Designing a minibinder for a halobacterial acyl-CoA thioesterase

The surface covered on this acyl-CoA thioesterase from Halobacteria is the exposed edge of a β-sheet and the helix beside it. A 67-residue minibinder lays a strand along that edge and rests its own helix alongside. All structures and outcomes here are in silico predictions, not measurements.

Target sequence: MSDYSFTHDVEVRYHDLDPMGHVNNAVYASYFEQARIAYFEEVLDVPVDEIESVLANLEIDFRRPVEMDHDVTVALRVPELGETSIPMEYEVRADGAVAATGETVQVAVDGETKSSRPIPDSWREQIRTFEGL

Starting binder: DDDDDDDDDDFDYVRVRVQYDYFDDDDFDYGDEFVAEITAKGFSDAERTRAVEEAIEALSEKLRARQ

The two are predicted to dock like this:
Amino acid sequence: MSDYSFTHDVEVRYHDLDPMGHVNNAVYASYFEQARIAYFEEVLDVPVDEIESVLANLEIDFRRPVEMDHDVTVALRVPELGETSIPMEYEVRADGAVAATGETVQVAVDGETKSSRPIPDSWREQIRTFEGL
Amino acid sequence: DDDDDDDDDDFDYVRVRVQYDYFDDDDFDYGDEFVAEITAKGFSDAERTRAVEEAIEALSEKLRARQ
């Protein structure tokens, strides 16, 4: 299990909070989304409107609440690659402490047919290089 | 019939698993696990993410109600 090489700063917004002043548990899915969009743009050089993949699985383990005044980052890594699938692992960190962990699985799709397709060779090569696979 | 394709159906859904794991008094407390499966055929990644948010909200309400 390698360390995380990719992190993304996330802005906590007032609308993210529940009445207790904690980030609503549902909002963590959008934090993962922000991180993976940033990963595609920064690591793969793929603009958000060209990312032809879809979420197929999401898992979250909530450990500590996140509050408005926390400095929040999301660490993301790709531990392996399937033929059509890209598993991603996440840590949501609040002031450097792990507040939640997660996993998603993204499936590469053909934008026209909506069928799964092999991960583009360029994505595969750049992920392998960045992650050390 | 050999090509009907089993793995296509796997991403027609989004599988969601939520686990609530407290570290207040005991670092090894294991919280309840909840799962859901969301029909999402033809949904974009963004639409799937929004649907997952709704599912997590519903699961979180169940967790709070049990306390």

Each variant changes the binder and is compared with the template, the best design so far.

1. Q: What happens with V18R in the strand and D45N in the helix?

A: The variant underperforms badly in silico, and the template stays. No reliable complex emerges. In the template, Val18 lies against the target's Phe62, while Asp45 forms a salt bridge with its Arg36 and hydrogen bonds with its Leu55 backbone and Gln106. Adding charge at a hydrophobic contact or removing it from a salt bridge could each be costly.

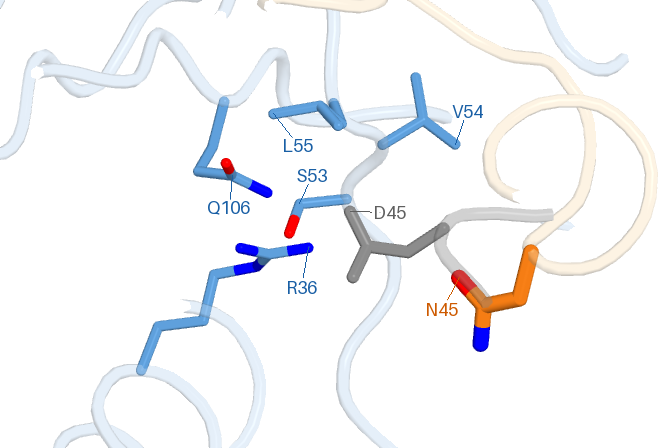
D45N, overlaid on the earlier pose near target Arg36, Leu55 and Gln106, with the old side chain gray, the new one orange and the target's residues blue. In every panel, a dashed line is a polar contact in that particular model; the discussion ignores those that don't recur across predictions.

2. Q: How do the loop changes D3Y and F23Y fare with V16L and Q19R in the strand?

A: They outperform the template in silico and are all carried forward. Leu16 settles against the target's Leu58, which the shorter valine only grazed. Arg19 keeps the backbone hydrogen bonds to the target's Ile60 and Phe62 and adds contact with its acidic Asp61. Neither tyrosine makes a firm contact, so the strand changes are the likelier contributors.

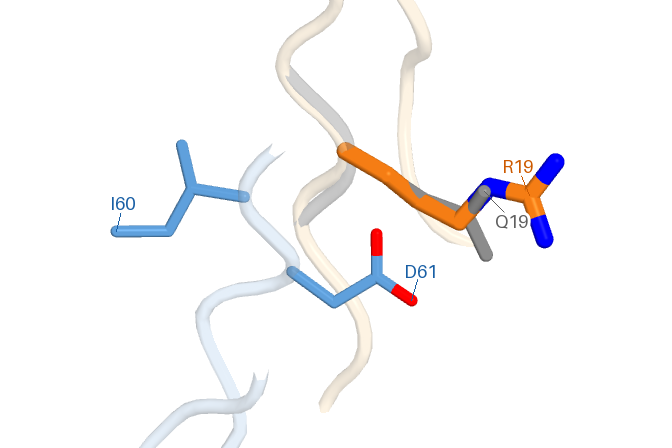
Q19R beside target Ile60 and Asp61.

3. Q: What about E53T and I56L, both in the helix?

A: This pair is predicted to be damaging and is dropped. Both positions still touch the target's Ala26, but Thr53 lacks glutamate's hydrogen bond to the target's Ser30 backbone, and Leu56 loses isoleucine's contact with its Asn25. The salt bridge from binder Arg50 to target Glu33 also goes. The helices may fit together less closely.

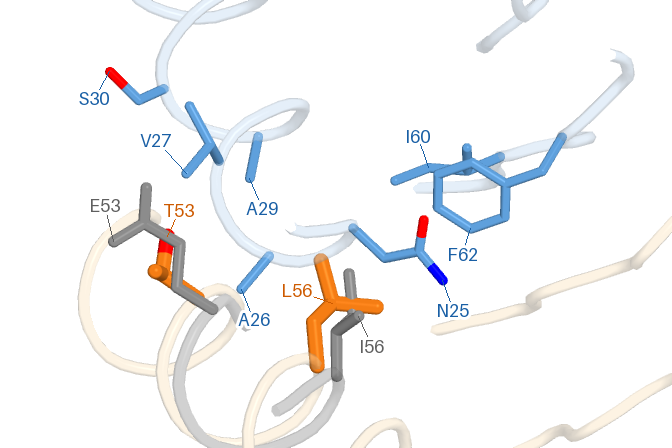
I56L and E53T facing target Asn25, Ala26 and Ser30.

4. Q: What follows from D21G, just past the strand, with E53F in the helix?

A: The changes are predicted to be tolerated, with no gain, so the template stays. Gly21 preserves the backbone hydrogen bond to the target's Phe62. Phe53 gives up the bond to the target's Ser30 but touches its Val27 as well as Ala26, perhaps in compensation. Binder Arg50 again loses its salt bridge, which therefore seems dispensable.

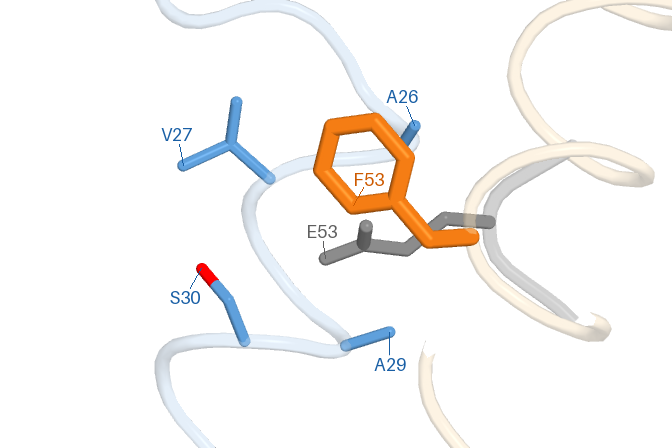
E53F near target Ala26, Val27 and Ser30.

5. Q: Do D1S at the N-terminus and S60T in the helix make a difference?

A: They are predicted to be advantageous, and this variant becomes the template. Position 1 has no lasting target contact before or after, and Thr60, like serine, only brushes the target's Asn25. Elsewhere, binder Phe11 and Asp45 regain contacts while Phe43 loses some. The contacts offer no clear explanation.

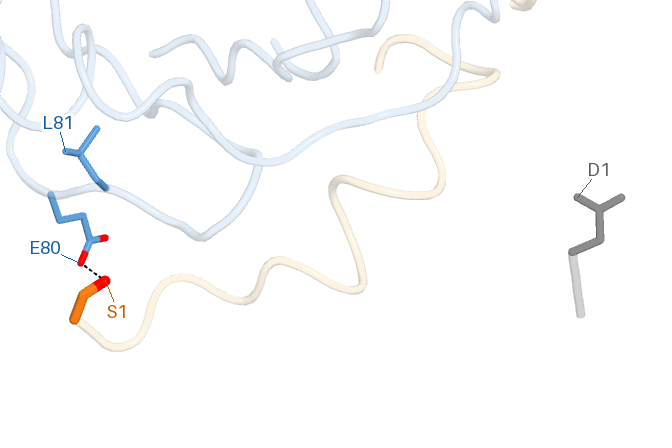
D1S near target Glu80 and Leu81, with the old binder overlaid on the new pose.

6. Q: How does D5E in the N-terminal loop fare with R48T in the helix?

A: The variant falls far short of the template in silico and is set aside. Arg48 lay across the target's Val54 and Leu55 and hydrogen-bonded to the Leu55 backbone. Threonine keeps only the side-on contact with Leu55, probably for lack of reach. Glu5 loses just a faint brush with the target's Gly82 to Ser85, making position 48 the stronger suspect.

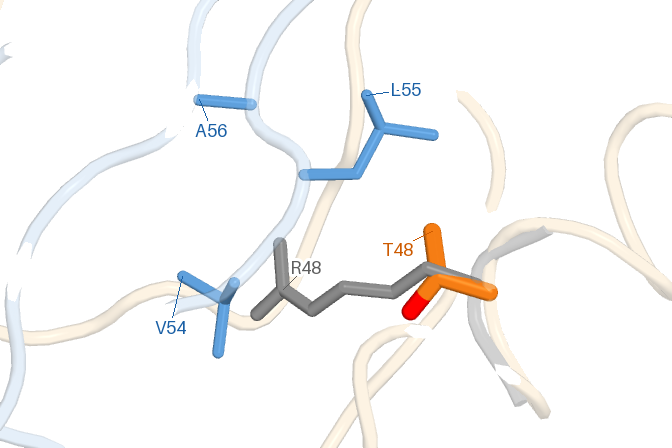
R48T beside target Val54, Leu55 and Ala56.

7. Q: And R17L in the strand with I56N in the helix?

A: Together they are predicted to be severely damaging, and neither is kept. The binder has no dependable placement. In the template, Arg17 pairs through its backbone with the target's Leu58 and Ile60 and forms a salt bridge with its Glu59, while Ile56 rests on its Asn25 and Ala26. Leucine beside an acid, or a polar amide replacing hydrophobic packing, could be responsible.

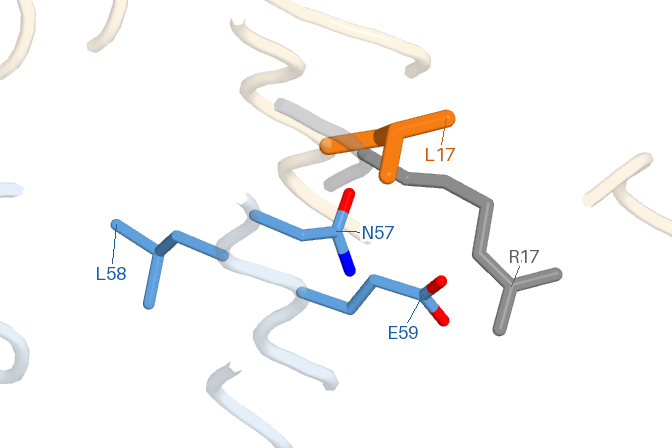
R17L near target Asn57, Leu58 and Glu59.

8. Q: What comes of S1V and D5Y in the N-terminal loop, V18W in the strand and T49E in the helix?

A: This combination underperforms by a wide margin in silico, leaving the template in place. No trustworthy pose is found. Ser1 and Asp5 had little or no contact to lose. Tryptophan may be too bulky where Val18 met the target's Ile60 and Phe62. Thr49 touched the target's Ala29 and Glu33 and hydrogen-bonded to its Arg36, so a glutamate there risks repulsion from Glu33.

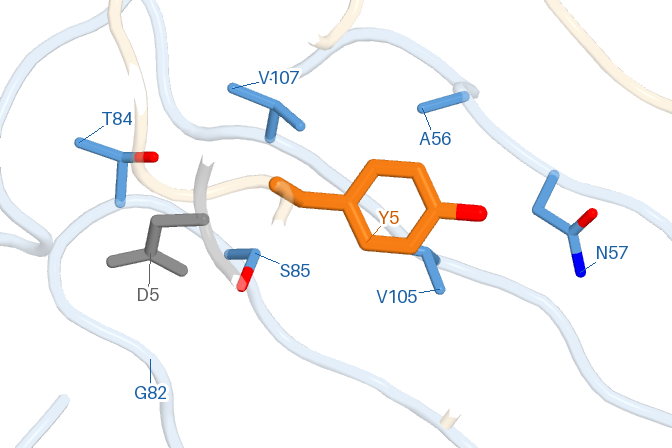
D5Y near target Gly82, Thr84, Ser85 and Val105.

9. Q: What do D6I and F11P, both in the N-terminal loop, bring?

A: The pair outperforms the template in silico and is carried forward. Asp6 had no stable partner, whereas Ile6 nestles against the target's Glu80, Leu81, Gly82 and Pro87. Binder Asp7 now engages the target's Gly82 and hydrogen-bonds to its Glu83 backbone. Pro11 keeps only the target's Val107 from phenylalanine's broader footprint. Plausibly, isoleucine supplies a hydrophobic anchor while proline restricts the loop's shape.

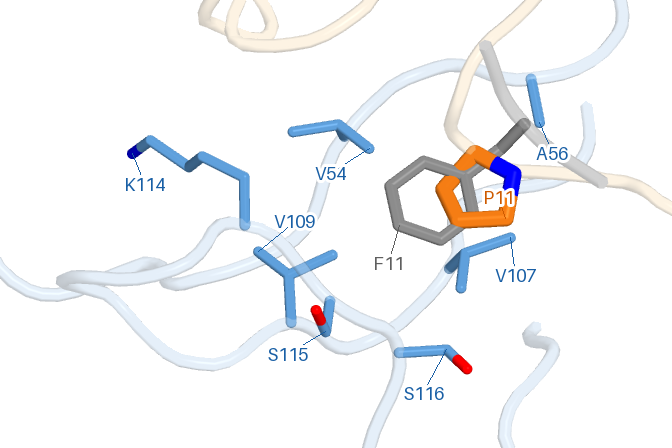
F11P near target Val54, Val107, Ser115 and Ser116.

10. Q: How do V14L, R15I and R19L in the strand fare with R64Q in the helix?

A: They are predicted to be damaging and are not adopted. The strand keeps its backbone pairing, and Leu14 and Leu19 even add contacts with the target's Asn57 and Glu59, respectively. But Gln64 loses arginine's salt bridge to the target's Asp18. Removing these arginines may also weaken the expected attraction to an acidic surface.

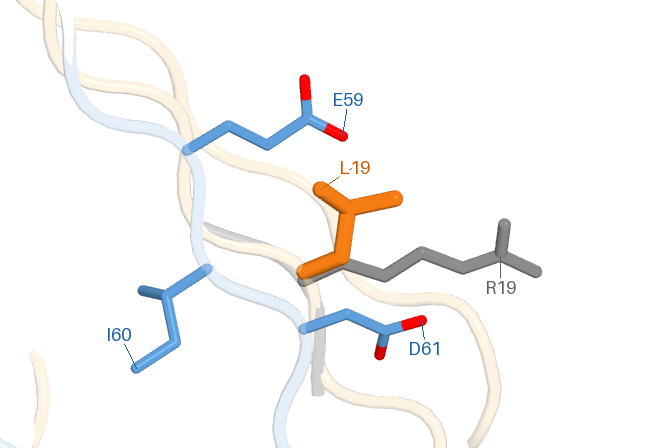
R19L beside target Glu59, Ile60 and Asp61.

11. Q: What about D7N in the loop, Y13M in the strand, and R50Y and E57H in the helix?

A: In silico the variant underperforms, so the template remains. Asp7 hydrogen-bonded to the backbone of the target's Glu83, Thr84 and Ser85 and to the latter two side chains; Asn7 holds none of them. Tyr50 loses the salt bridge to the target's Glu33, while positions 13 and 57 remain marginal. Since that bridge seemed dispensable in variant 4, the loosened loop is the likelier cause.

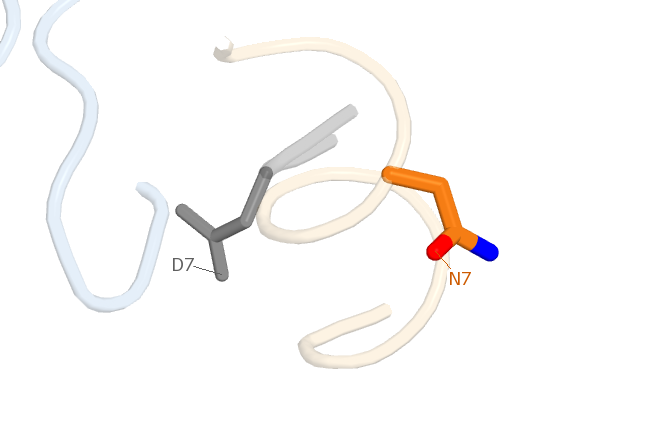
D7N, with the old binder overlaid on the new pose and no target residue close enough to draw.

12. Q: What is the effect of V18A in the strand with T60S in the helix?

A: The prediction is that they are damaging, and both are discarded. Alanine scarcely reaches the target's Ile60 and Phe62, which valine covered. Thr60 hydrogen-bonds to the target's Asn25 in the current template, and serine does not. Each smaller side chain seems to leave a looser fit.

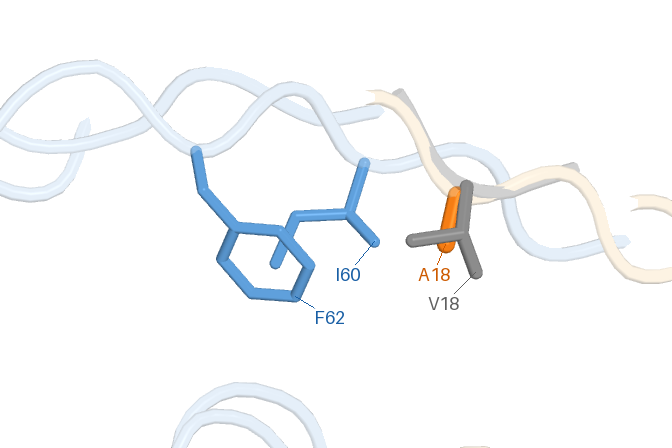
V18A facing target Ile60 and Phe62.

13. Q: How does D7N fare when paired with D21E, just past the strand?

A: It underperforms the template in silico and is not retained. Glu21 gains a salt bridge with the target's Arg63, though it stays near the like-charged Asp61. Asn7 again loses aspartate's hydrogen bonds, and, as in variant 11, binder Ile6 leaves target Leu81 and Pro11 leaves target Val107. The repetition suggests that a carboxylate, accepting bonds from backbone NH and hydroxyl groups, holds this loop in place.

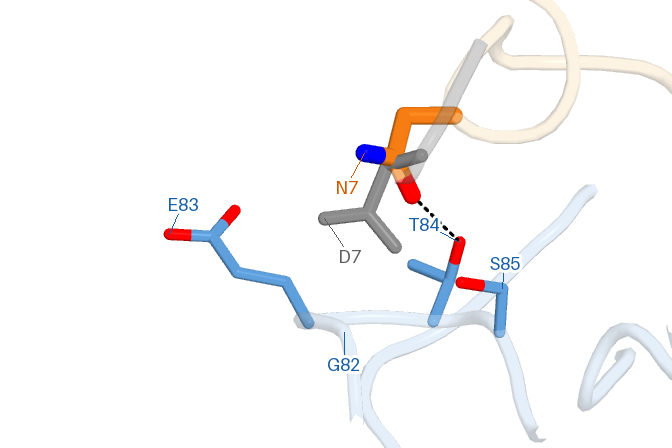
D7N near target Gly82, Glu83, Thr84 and Ser85.

14. Q: What happens with L16V and Y20L in the strand?

A: These changes are predicted to be damaging, and the template stands. Val16 only skims the target's Leu58, reversing the contact gained in variant 2. Leu20 hardly meets the target's Phe62, against which tyrosine packed, and binder Tyr22 loses that ring too. Both sites appear to reward the larger side chain.

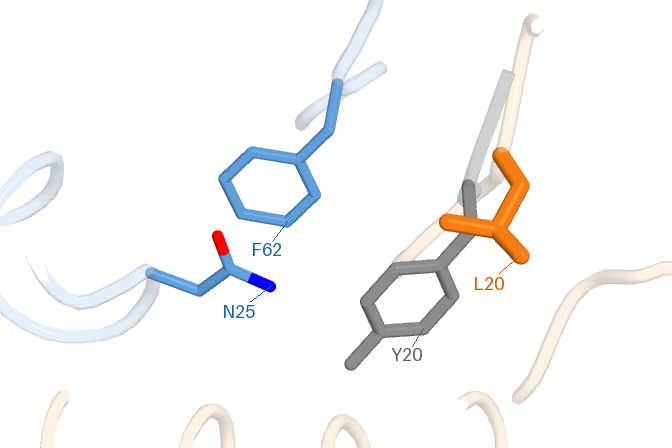
Y20L near target Asn25 and Phe62.

15. Q: And Y3R in the N-terminal loop with R17H in the strand?

A: The variant performs about level with the template in silico and does not replace it. Arg3 drops the contact that tyrosine now makes with the target's Glu80. His17 keeps the backbone pairing and still lies against the target's Glu59, without a salt bridge. Losing that bridge is therefore unlikely to explain variant 7 by itself.

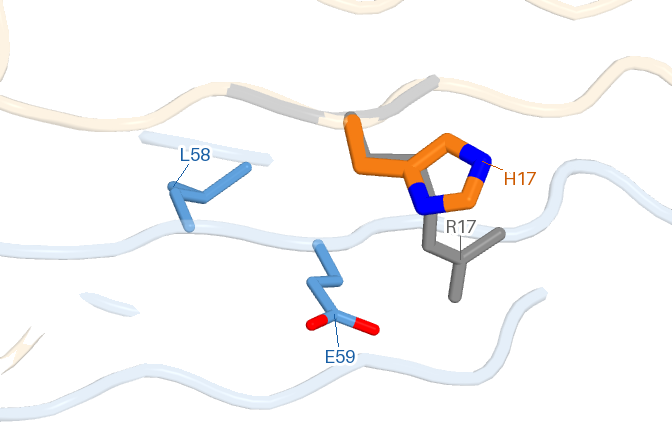
R17H beside target Leu58 and Glu59.

16. Q: What results from L16K in the strand with D21V just beyond it?

A: The pair is predicted to be highly damaging and is rejected. No credible complex forms. Lysine brings a charge to where Leu16 met the target's hydrophobic Leu58. Asp21 touched the target's Asp61 and bonded to its Phe62 backbone. Glycine was tolerated there, which points toward the lysine, though branched valine might distort the backbone.

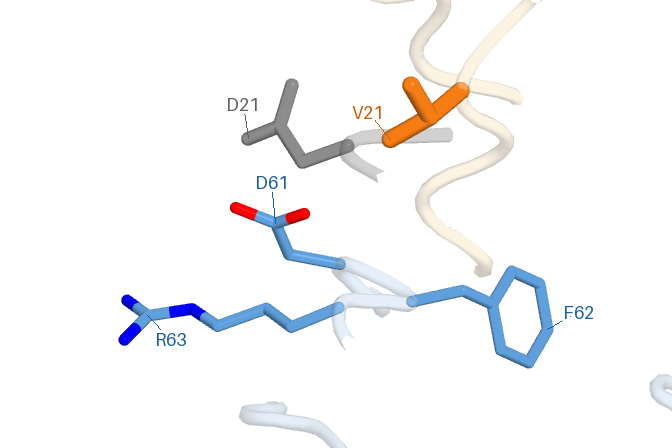
D21V, overlaid on the earlier pose near target Asp61, Phe62 and Arg63.

The best design is variant 9, which far outperforms the start in silico and has a confidently predicted interface. It carries D1S, D3Y, D6I, F11P, V16L, Q19R, F23Y and S60T.

Final binder: SDYDDIDDDDPDYVRLRVRYDYYDDDDFDYGDEFVAEITAKGFSDAERTRAVEEAIEALTEKLRARQ

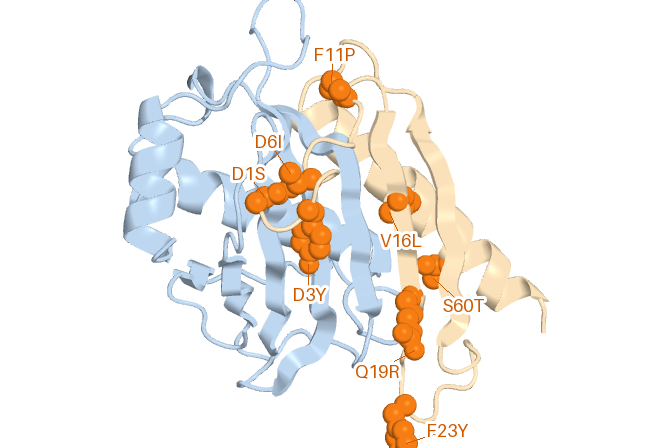
The final complex, with the target pale blue, the binder pale orange and side chains that differ from the start as orange spheres.

What does this target want? Because changes came in groups, individual preferences are inferences. The predictions favor a strand whose backbone at binder positions 15, 17, 19 and 21 pairs with the target's edge from Ala56 to Phe62. Between them they favor hydrophobic side chains of fitting size: Leu16 against target Leu58, Val18 against Ile60 and Phe62, and aromatic Tyr20 against Phe62.

In the binder's helix, they favor acidic Asp45 by target Arg36, long Arg48 by Leu55, Thr49 by Glu33, Ile56 by Ala26, Thr60 by Asn25 and basic Arg64 by Asp18. In its N-terminal loop, they favor hydrophobic Ile6, the carboxylate of Asp7 against the target's Glu83 to Ser85, and Pro11 by Val107.

Binder positions 3, 17, 21 and 53 accept some substitution. The predictions argue against charge at 16 or 18, excess bulk at 18, smaller side chains at 16, 18, 20 or 48, and amides in place of Asp7 or Asp45.